Q: The target is a DUF2004 domain-containing protein from Oceanirhabdus, possibly just one domain of it: MLKQELIDFLNDNNLEFIDILKDEEDYTIFRMSYKFDKLELEGANAYADEECDGDKDEWNYDFFLPYLNDMAVDNVNDILDDFCEDELDFQFIAFDVPIEETKYNDFICSISIKDNGVNLEEYLLEVME

The starting design is a 63-residue minibinder: MRYRRFDLMRYGKRLVFEAPEDMPPEDVLEAIRAYAEEALRDPDWDEVSAEQVQAFLDAFLAR

Here is the predicted structure of the unmutated complex.
């Protein structure tokens, strides 16, 4: 798999490559983060201010953090779809945005050739045992 | 109670999971695997609502 081309592409799209978990001829599993820019954080702030009529916990957990999470998932999907086009497949598991660090949304991803059969959650279960 | 959210994207299809924040990571991954295997067989799975996913998780945890 073309690791340097992938890393360069991620960096060009405001994604932060973290490390490679598995690298095979037909697929790569890696960690990365989506980094929110100022406008995205301001947009999430405005959304939470407008929608929340409760306390700060509701503001964060019901509005602000889920908004960021949705935006990151949508954007990562579009970015990886552009990288893969009709030649490759991708998968990811996105985690929620942590309250202690709201500038990043973490992902575990795989990119593979078509019909590879990679299953990301099964890989993660295997390495945890 | 607070929940943690996870999104699975595979083959252009998105599944959203919410699990109790104190659920062990292994149990979360097992639930994701079980639900994803069933959901991906259904040609209409991309219309699965958060309520359906939560009902599955509640049943899984009750075992």
């Amino acid at each position: 798999m073309l690791k340097q081309e992938l890393i360069d592409f991620l960096n060009d799209n405001n994604l932060e490559f973290i490390d490679i978990l598995k690298d095979e001829e037909d697929y790569t599993i890696f960690r990365m983060s989506y980094k929110f820019d100022k406008l995205e954080l301001e947009g999430a702030n405005a959304y939470a201010d407008e929608e929340c009529d409760g306390d700060k916990d509701e503001w964060n957990y019901d509005f602000f953090l889920p908004y960021l999470n949705d935006m990151a998932v949508d954007n990562v999907n579009d970015i990886l779809d552009d990288f893969c086009e009709d030649e490759l497949d991708f998968q990811f598991i996105a985690f929620d945005v942590p309250i202690e660090e709201t500038k990043y949304n973490d992902f575990i991803c795989s990119i593979s050739i078509k019909d590879n059969g990679v299953n990301l959650e099964e890989y993660l279960l295997e390495v945890m045992e | 109670m607070r929940y943690r959210r996870f999104d699975l994207m595979r083959y252009g299809k998105r599944l959203v999971f919410e699990a109790p924040e104190d659920m062990p990571p292994e149990d979360v991954l097992e639930a994701i695997r079980a639900y994803a295997e069933e959901a991906l067989r259904d040609p209409d799975w991309d219309e699965v609502s958060a309520e359906q996913v939560q009902a599955f998780l509640d049943a899984f945890l009750a075992r």

How does it sit?

A: All structures and effects of substitutions here are computed, not measured. The binder's first strand pairs with the target's backbone at F92, A94 and D96. Binder R5, R10 and R14 reach acidic side chains, while its first helix lies against target L124, L125 and M128. Throughout, substituted residues are the binder's and their contact partners the target's.

Q: R5 forms a salt bridge with D70, R10 with E121, and R14 with D70 and D74. Is R5→H + R10→N + R14→H a stronger binder than the start, or weaker?

A: Far weaker, by prediction, with no reliable placement. Losing these positive charges against an acidic surface is a plausible cause.

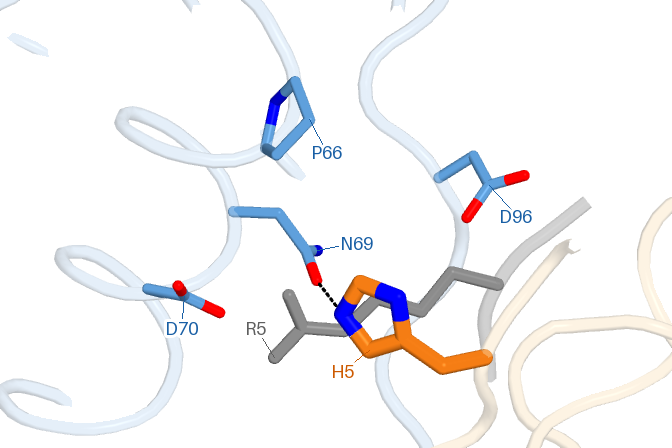
R5→H near target N69, D70 and D96, with the old side chain gray, the new one orange and target residues blue. Here and below, any dashes link polar atoms that lie close in one sampled model; only those that persist from model to model count as bonds in the text.

Q: On the first strand, D7 touches V73 and L8 grazes F92, I93 and E121. Would D7→V + L8→V be a step backward?

A: No, a predicted step forward, making this the current lead. Contacts change little, but valine favors strands, and removing an aspartate near acidic D70 may help.

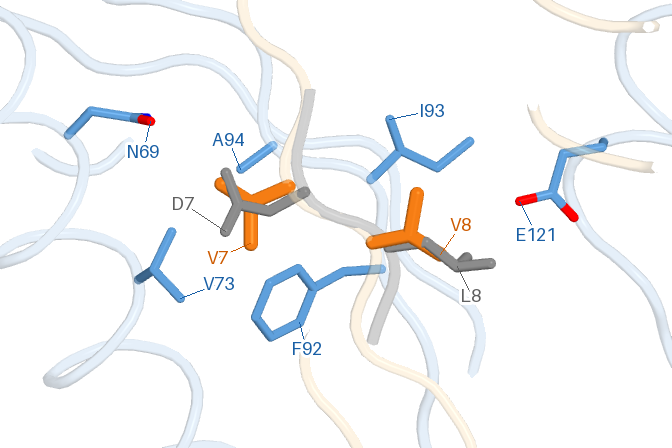
D7→V + L8→V near target V73, F92, I93 and A94.

Q: Helix residue L29 meets L124, L125 and M128; A36 and Q54 have no steady partners. Would L29→V + A36→L + Q54→I bind weaker or stronger?

A: Stronger, the prediction suggests, so all three stay. V29 keeps L124 and L125, L36 brushes E121, and binder F6 gains I93 and M128. The smaller valine may let the strand settle closer.

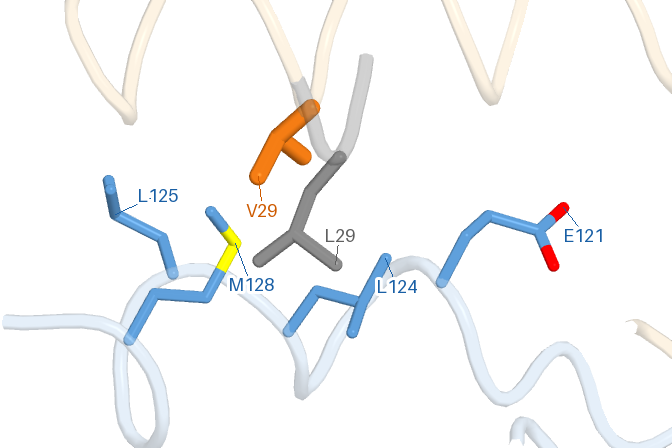
L29→V beside target L124, L125 and M128.

Q: Y3 grazes D96, F6 covers I93, F95 and M128, M9 meets N77 and F92, and V29 meets L124 and L125. Is Y3→S + F6→L + M9→S + V29→L stronger or weaker?

A: Much weaker in the model, which finds no convincing pose. Shrinking several strand side chains probably strips away packing.

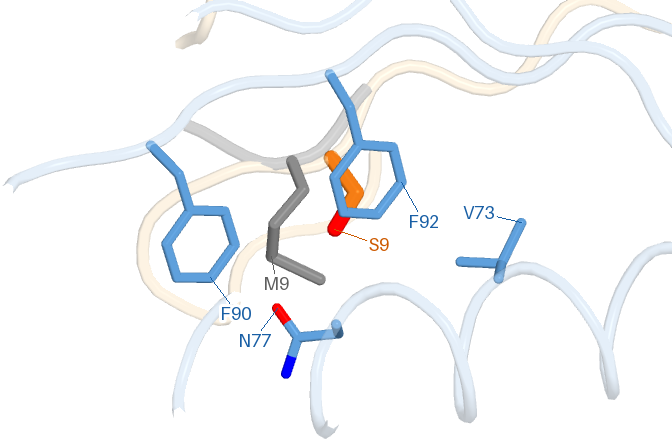
M9→S near target N77, F90 and F92.

Q: F6, V8 and V29 share the hydrophobic patch around I93 and L124. Would F6→W + V8→W + V29→I be a setback?

A: Yes, predicted binding worsens. W8 adds L120, E121 and L124, and I29 adds M128, but the extra bulk may crowd the interface.

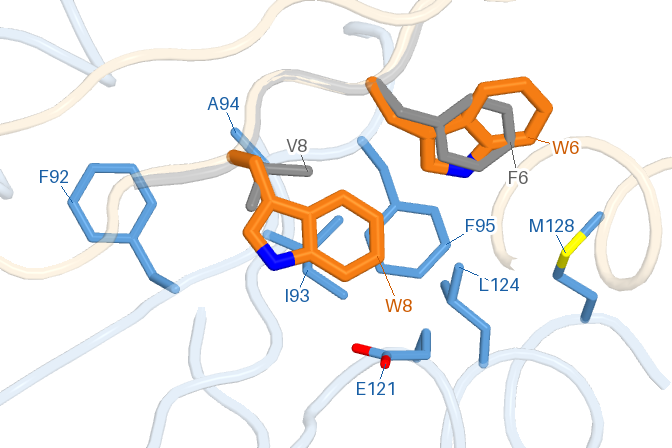
F6→W + V8→W near target I93, F95, L124 and M128.

Q: R5 bonds with N69 and D70, R10 with Q91 and E121. Would R5→E + R10→L bind weaker or stronger?

A: Far weaker, most likely, with no dependable pose predicted. Both salt bridges become impossible, and glutamate could repel D70.

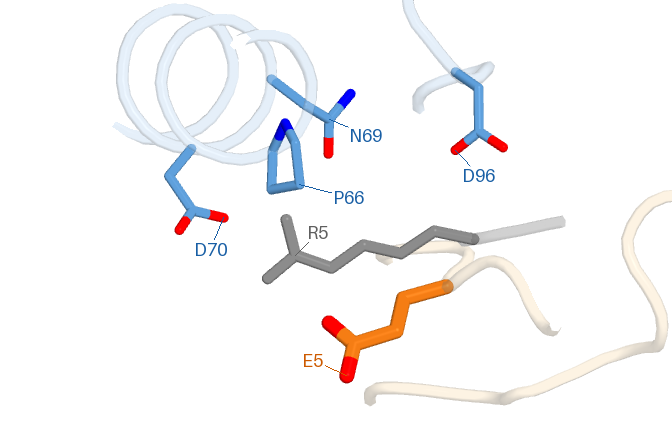
R5→E near target N69, D70 and D96.

Q: V7 rests against V73, V29 against L124 and L125, and L36 skims E121. Which describes V7→D + V29→L + L36→V, stronger or weaker?

A: Weaker, as modelled. L29 adds E121, but D7 puts negative charge close to D70, a likely penalty.

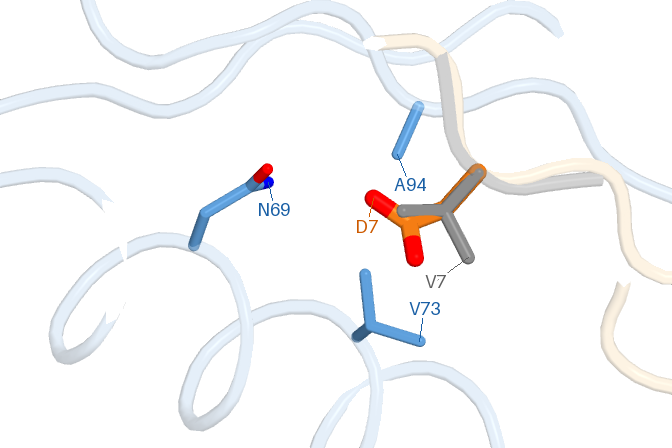
V7→D near target N69, V73 and A94.

Q: R2 contacts D57 and Y61, while R5 and R10 bridge to D70 and E121. Would R2→E + R5→M + R10→H be a step backward?

A: Yes, a large predicted one, leaving placement uncertain. Again, the binder probably gives up too much charge complementarity.

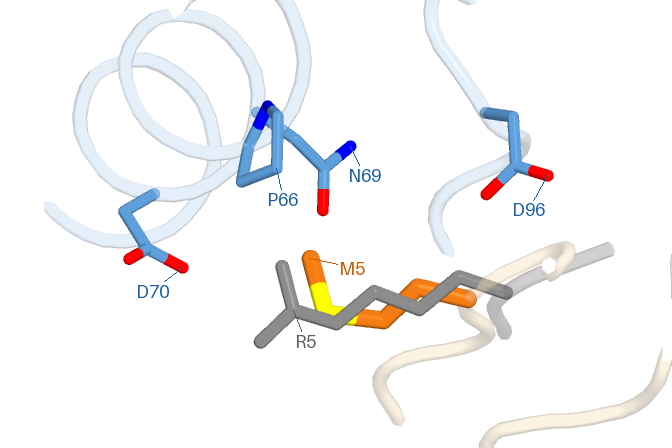
R5→M near target N69, D70 and D96.

Q: R2, R10 and R14 pair with D57, E121 and D74. Would R2→M + R10→Q + R14→F bind weaker or stronger?

A: Probably neither; predictions are roughly equal, and the current lead stays. M2 keeps Y61, Q10 hydrogen-bonds to L120's backbone and E121, and F14 meets N77 and F92. These contacts may offset the lost salt bridges. Unlike the earlier multiple-arginine mutants, this one retains R5.

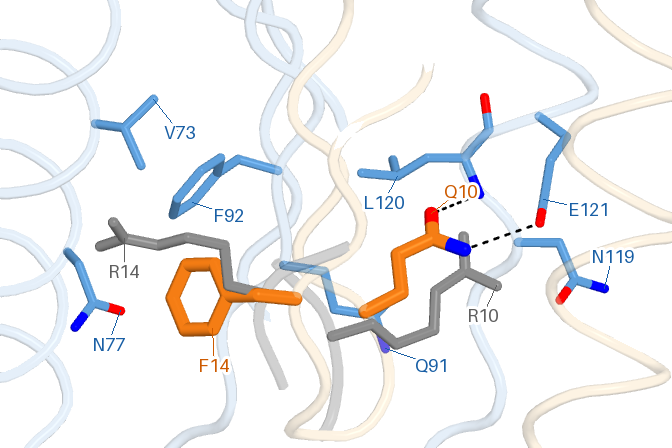
R10→Q + R14→F near target N77, Q91, F92 and E121.

Q: I32 touches L124; binder E18, D58 and L61 have no steady partners. Is E18→L + I32→L + D58→A + L61→R stronger or weaker?

A: Stronger, by prediction, and it becomes the current lead. L32 only brushes I93, E121 and L124, so contacts don't explain it. A more positive binder may suit this acidic target.

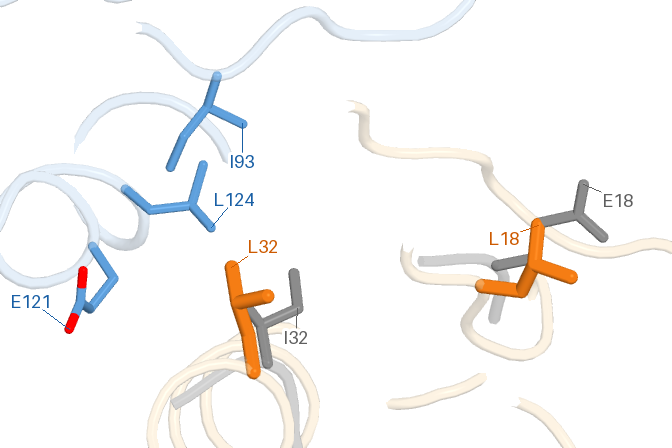
I32→L + E18→L, with target I93, E121 and L124.

Q: F6 covers I93, F95 and M128, while R10 and R33 both reach E121. Would F6→L + R10→K + R33→K lose ground?

A: No, the model has it standing still, so it isn't kept. L6 loses M128, but K10 preserves the salt bridge and K33 adds E122, perhaps compensating.

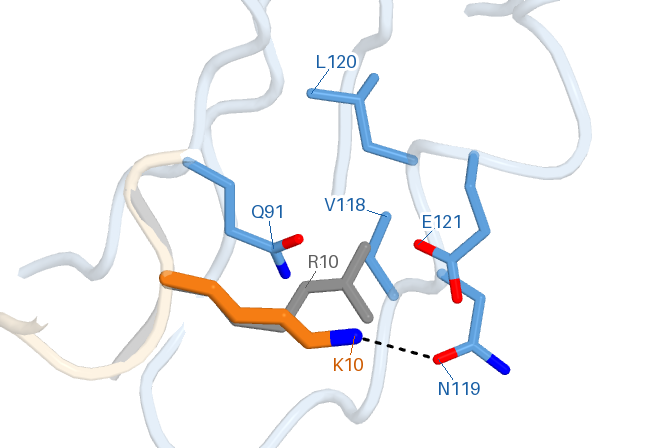
R10→K near target Q91, N119 and E121.

Q: R2 bridges to D57, R10 to E121, and L32 skims I93, E121 and L124. Would R2→K + R10→K + L32→F bind weaker or stronger?

A: Roughly equally, as predicted, leaving the current lead unchanged. Both bridges go, but K10 hydrogen-bonds to V118's backbone and N119, and F32 settles against I93 and L124, possibly an even trade.

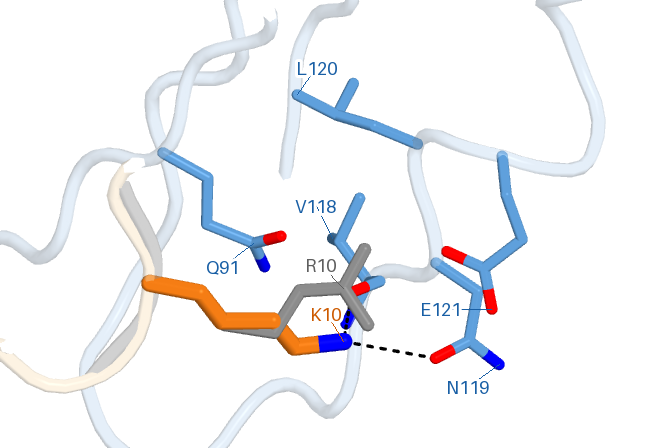
R10→K near target Q91, V118 and N119.

Q: E26 touches L125 and sits near E129; V16 and A50 lack steady partners. Is V16→P + E26→R + A50→D stronger or weaker?

A: Stronger in the model, and all three carry forward. R26 merely grazes L125, so relief of repulsion from E129 is a plausible contributor.

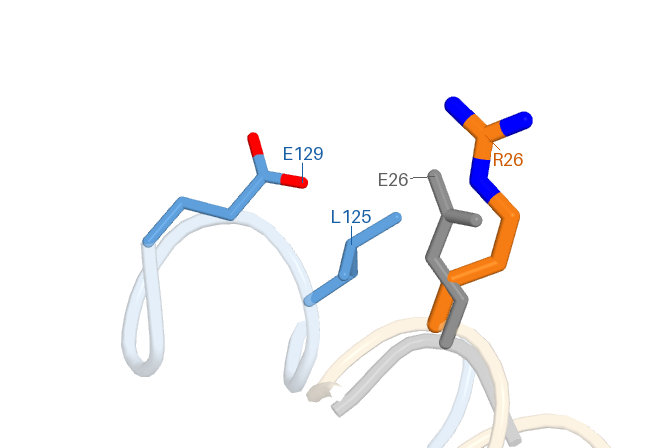
E26→R near target L125 and E129.

Q: R5 bonds to D96, R10 to Q91 and E121, and R26 and L32 skim L125 and L124 respectively. Would R5→W + R10→Q + R26→I + L32→K be a setback?

A: Yes, predicted binding worsens sharply, with no trustworthy pose. Q10 appears in a tolerated mutant, so suspicion falls more on losing R5 or putting lysine beside the hydrophobic patch.

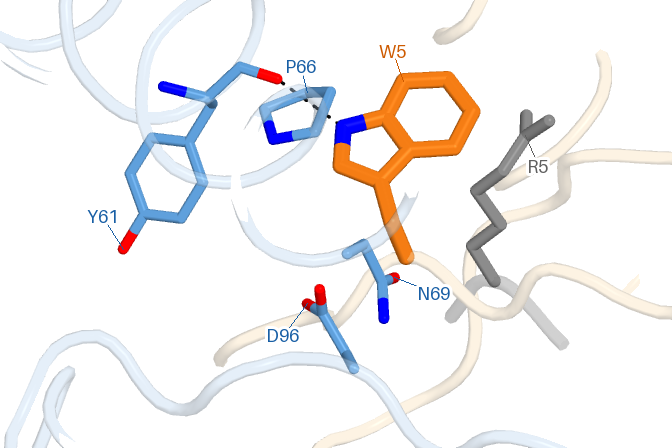
R5→W near target Y61, N69 and D96.

Q: V7 meets V73, V8 grazes F92 and I93, and V29 meets L124 and L125. Would V7→S + V8→L + V29→A bind weaker or stronger?

A: Much weaker, the prediction says. S7 hydrogen-bonds to N69 but loses V73, L8 meets I93, and A29 hardly reaches its leucines. Lost hydrophobic packing is the likely cost.

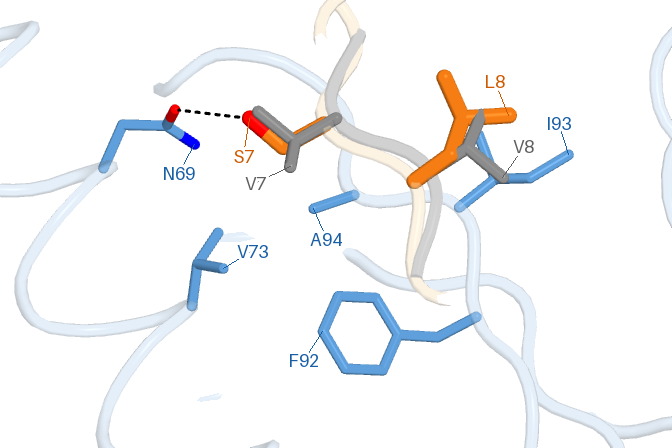
V7→S + V8→L near target N69, V73 and I93.

Q: V7 touches V73, M9 touches N77 and F92, and R14 bridges to D70 and D74. Is V7→R + M9→Y + R14→S stronger or weaker?

A: Weaker, as computed. R7 bridges to D70 and Y9 adds F90, but these apparently cannot repay losing R14's bridges and a strand-friendly valine.

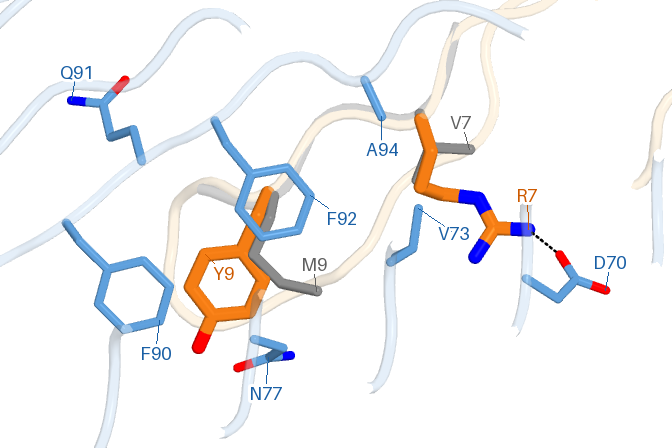
V7→R + M9→Y near target D70, V73, F90 and F92.

Q: R2 hydrogen-bonds to Y61, F6 covers I93, F95 and M128, and L36 touches E121. Would R2→Y + F6→L + L36→S be a step backward?

A: Yes, predicted binding worsens. Y2 loses Y61 and L6 loses M128, while S36 hydrogen-bonds to E121. Since L6 is tolerated in another mutant, the losses may be cumulative.

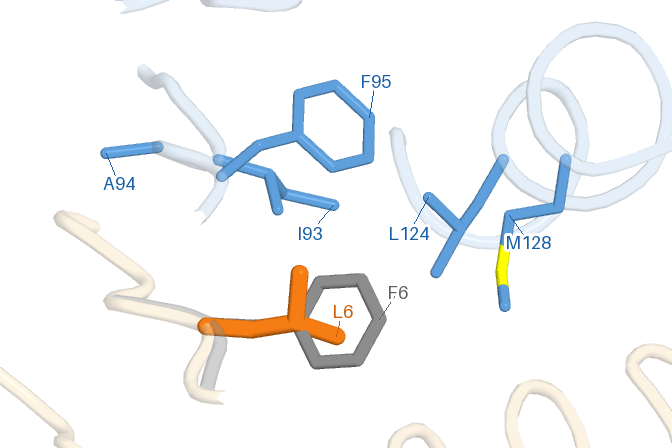
F6→L near target I93, F95 and M128.

Q: F6 has those same partners; loop residues W45 and V48 have no steady ones. Would F6→Y + W45→K + V48→P bind weaker or stronger?

A: Stronger, by prediction, making it the current lead. Y6 keeps phenylalanine's partners, and binder R4 gains a salt bridge with D96. The loop substitutions might act through shape or charge, so credit remains unassigned.

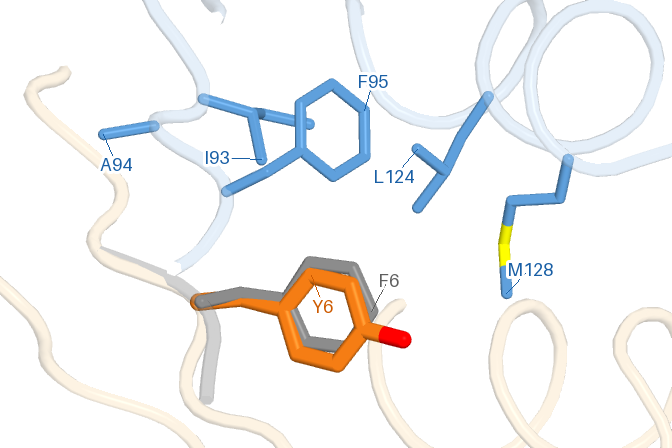
F6→Y near target I93, F95 and M128.

Q: Y6 covers that patch, M9 meets N77 and F92, and R10 bonds with Q91 and E121. Is Y6→F + M9→Q + R10→F stronger or weaker?

A: Weaker in the model. F6 adds L124, but Q9 loses N77, F10 loses the polar bonds, and binder R5 and R14 release D70. Those losses probably outweigh the gain.

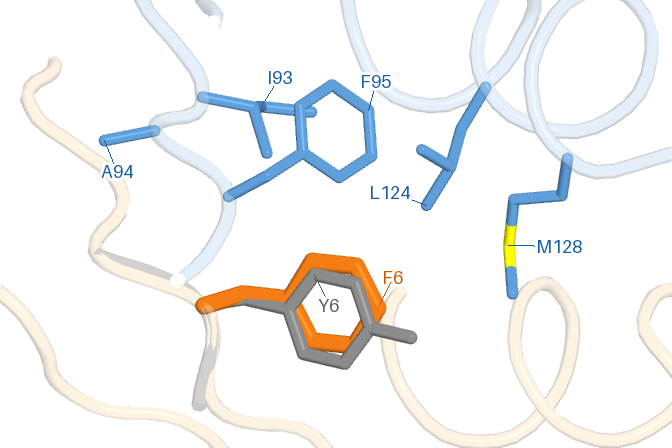
Y6→F near target I93, F95, L124 and M128.

Q: Which design is best overall?

A: The one completed by F6→Y + W45→K + V48→P, predicted to bind far better than the start, with a confidently modelled interface: MRYRRYVVMRYGKRLPFLAPEDMPPRDVVEALRAYLEEALRDPDKDEPSDEQVIAFLAAFRAR

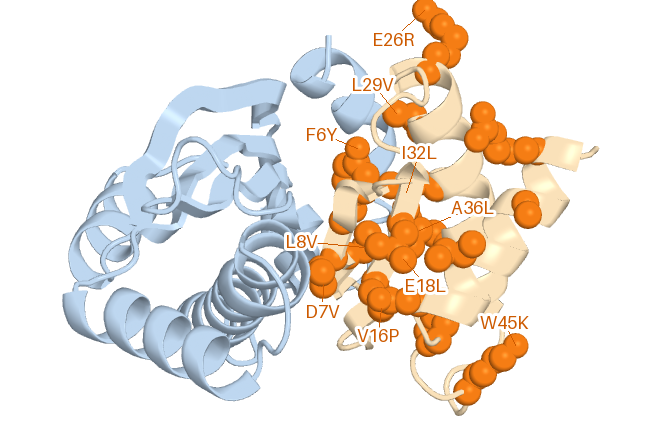
The final complex, with the target pale blue, the binder pale orange and side chains differing from the start as orange spheres.

Q: What does this target want from a binder?

A: The predictions favor a strand paired with target F92, A94 and D96, carrying an aromatic at binder position 6, valines at 7 and 8, and methionine at 9. On the helix, they favor valine at 29 against target L124 and L125.

Around that core, they favor positive charge, especially arginine at 5 near target D70. Every mutant replacing it fares far worse, though each also changes position 10. That position accepts arginine, lysine or glutamine, all able to donate hydrogen bonds, while 2 and 14 look more negotiable.

They disfavor acids facing target D70 or E129, overfilling the hydrophobic patch, and shrinking its packing partners. Because substitutions come in groups, each single-position preference remains an inference.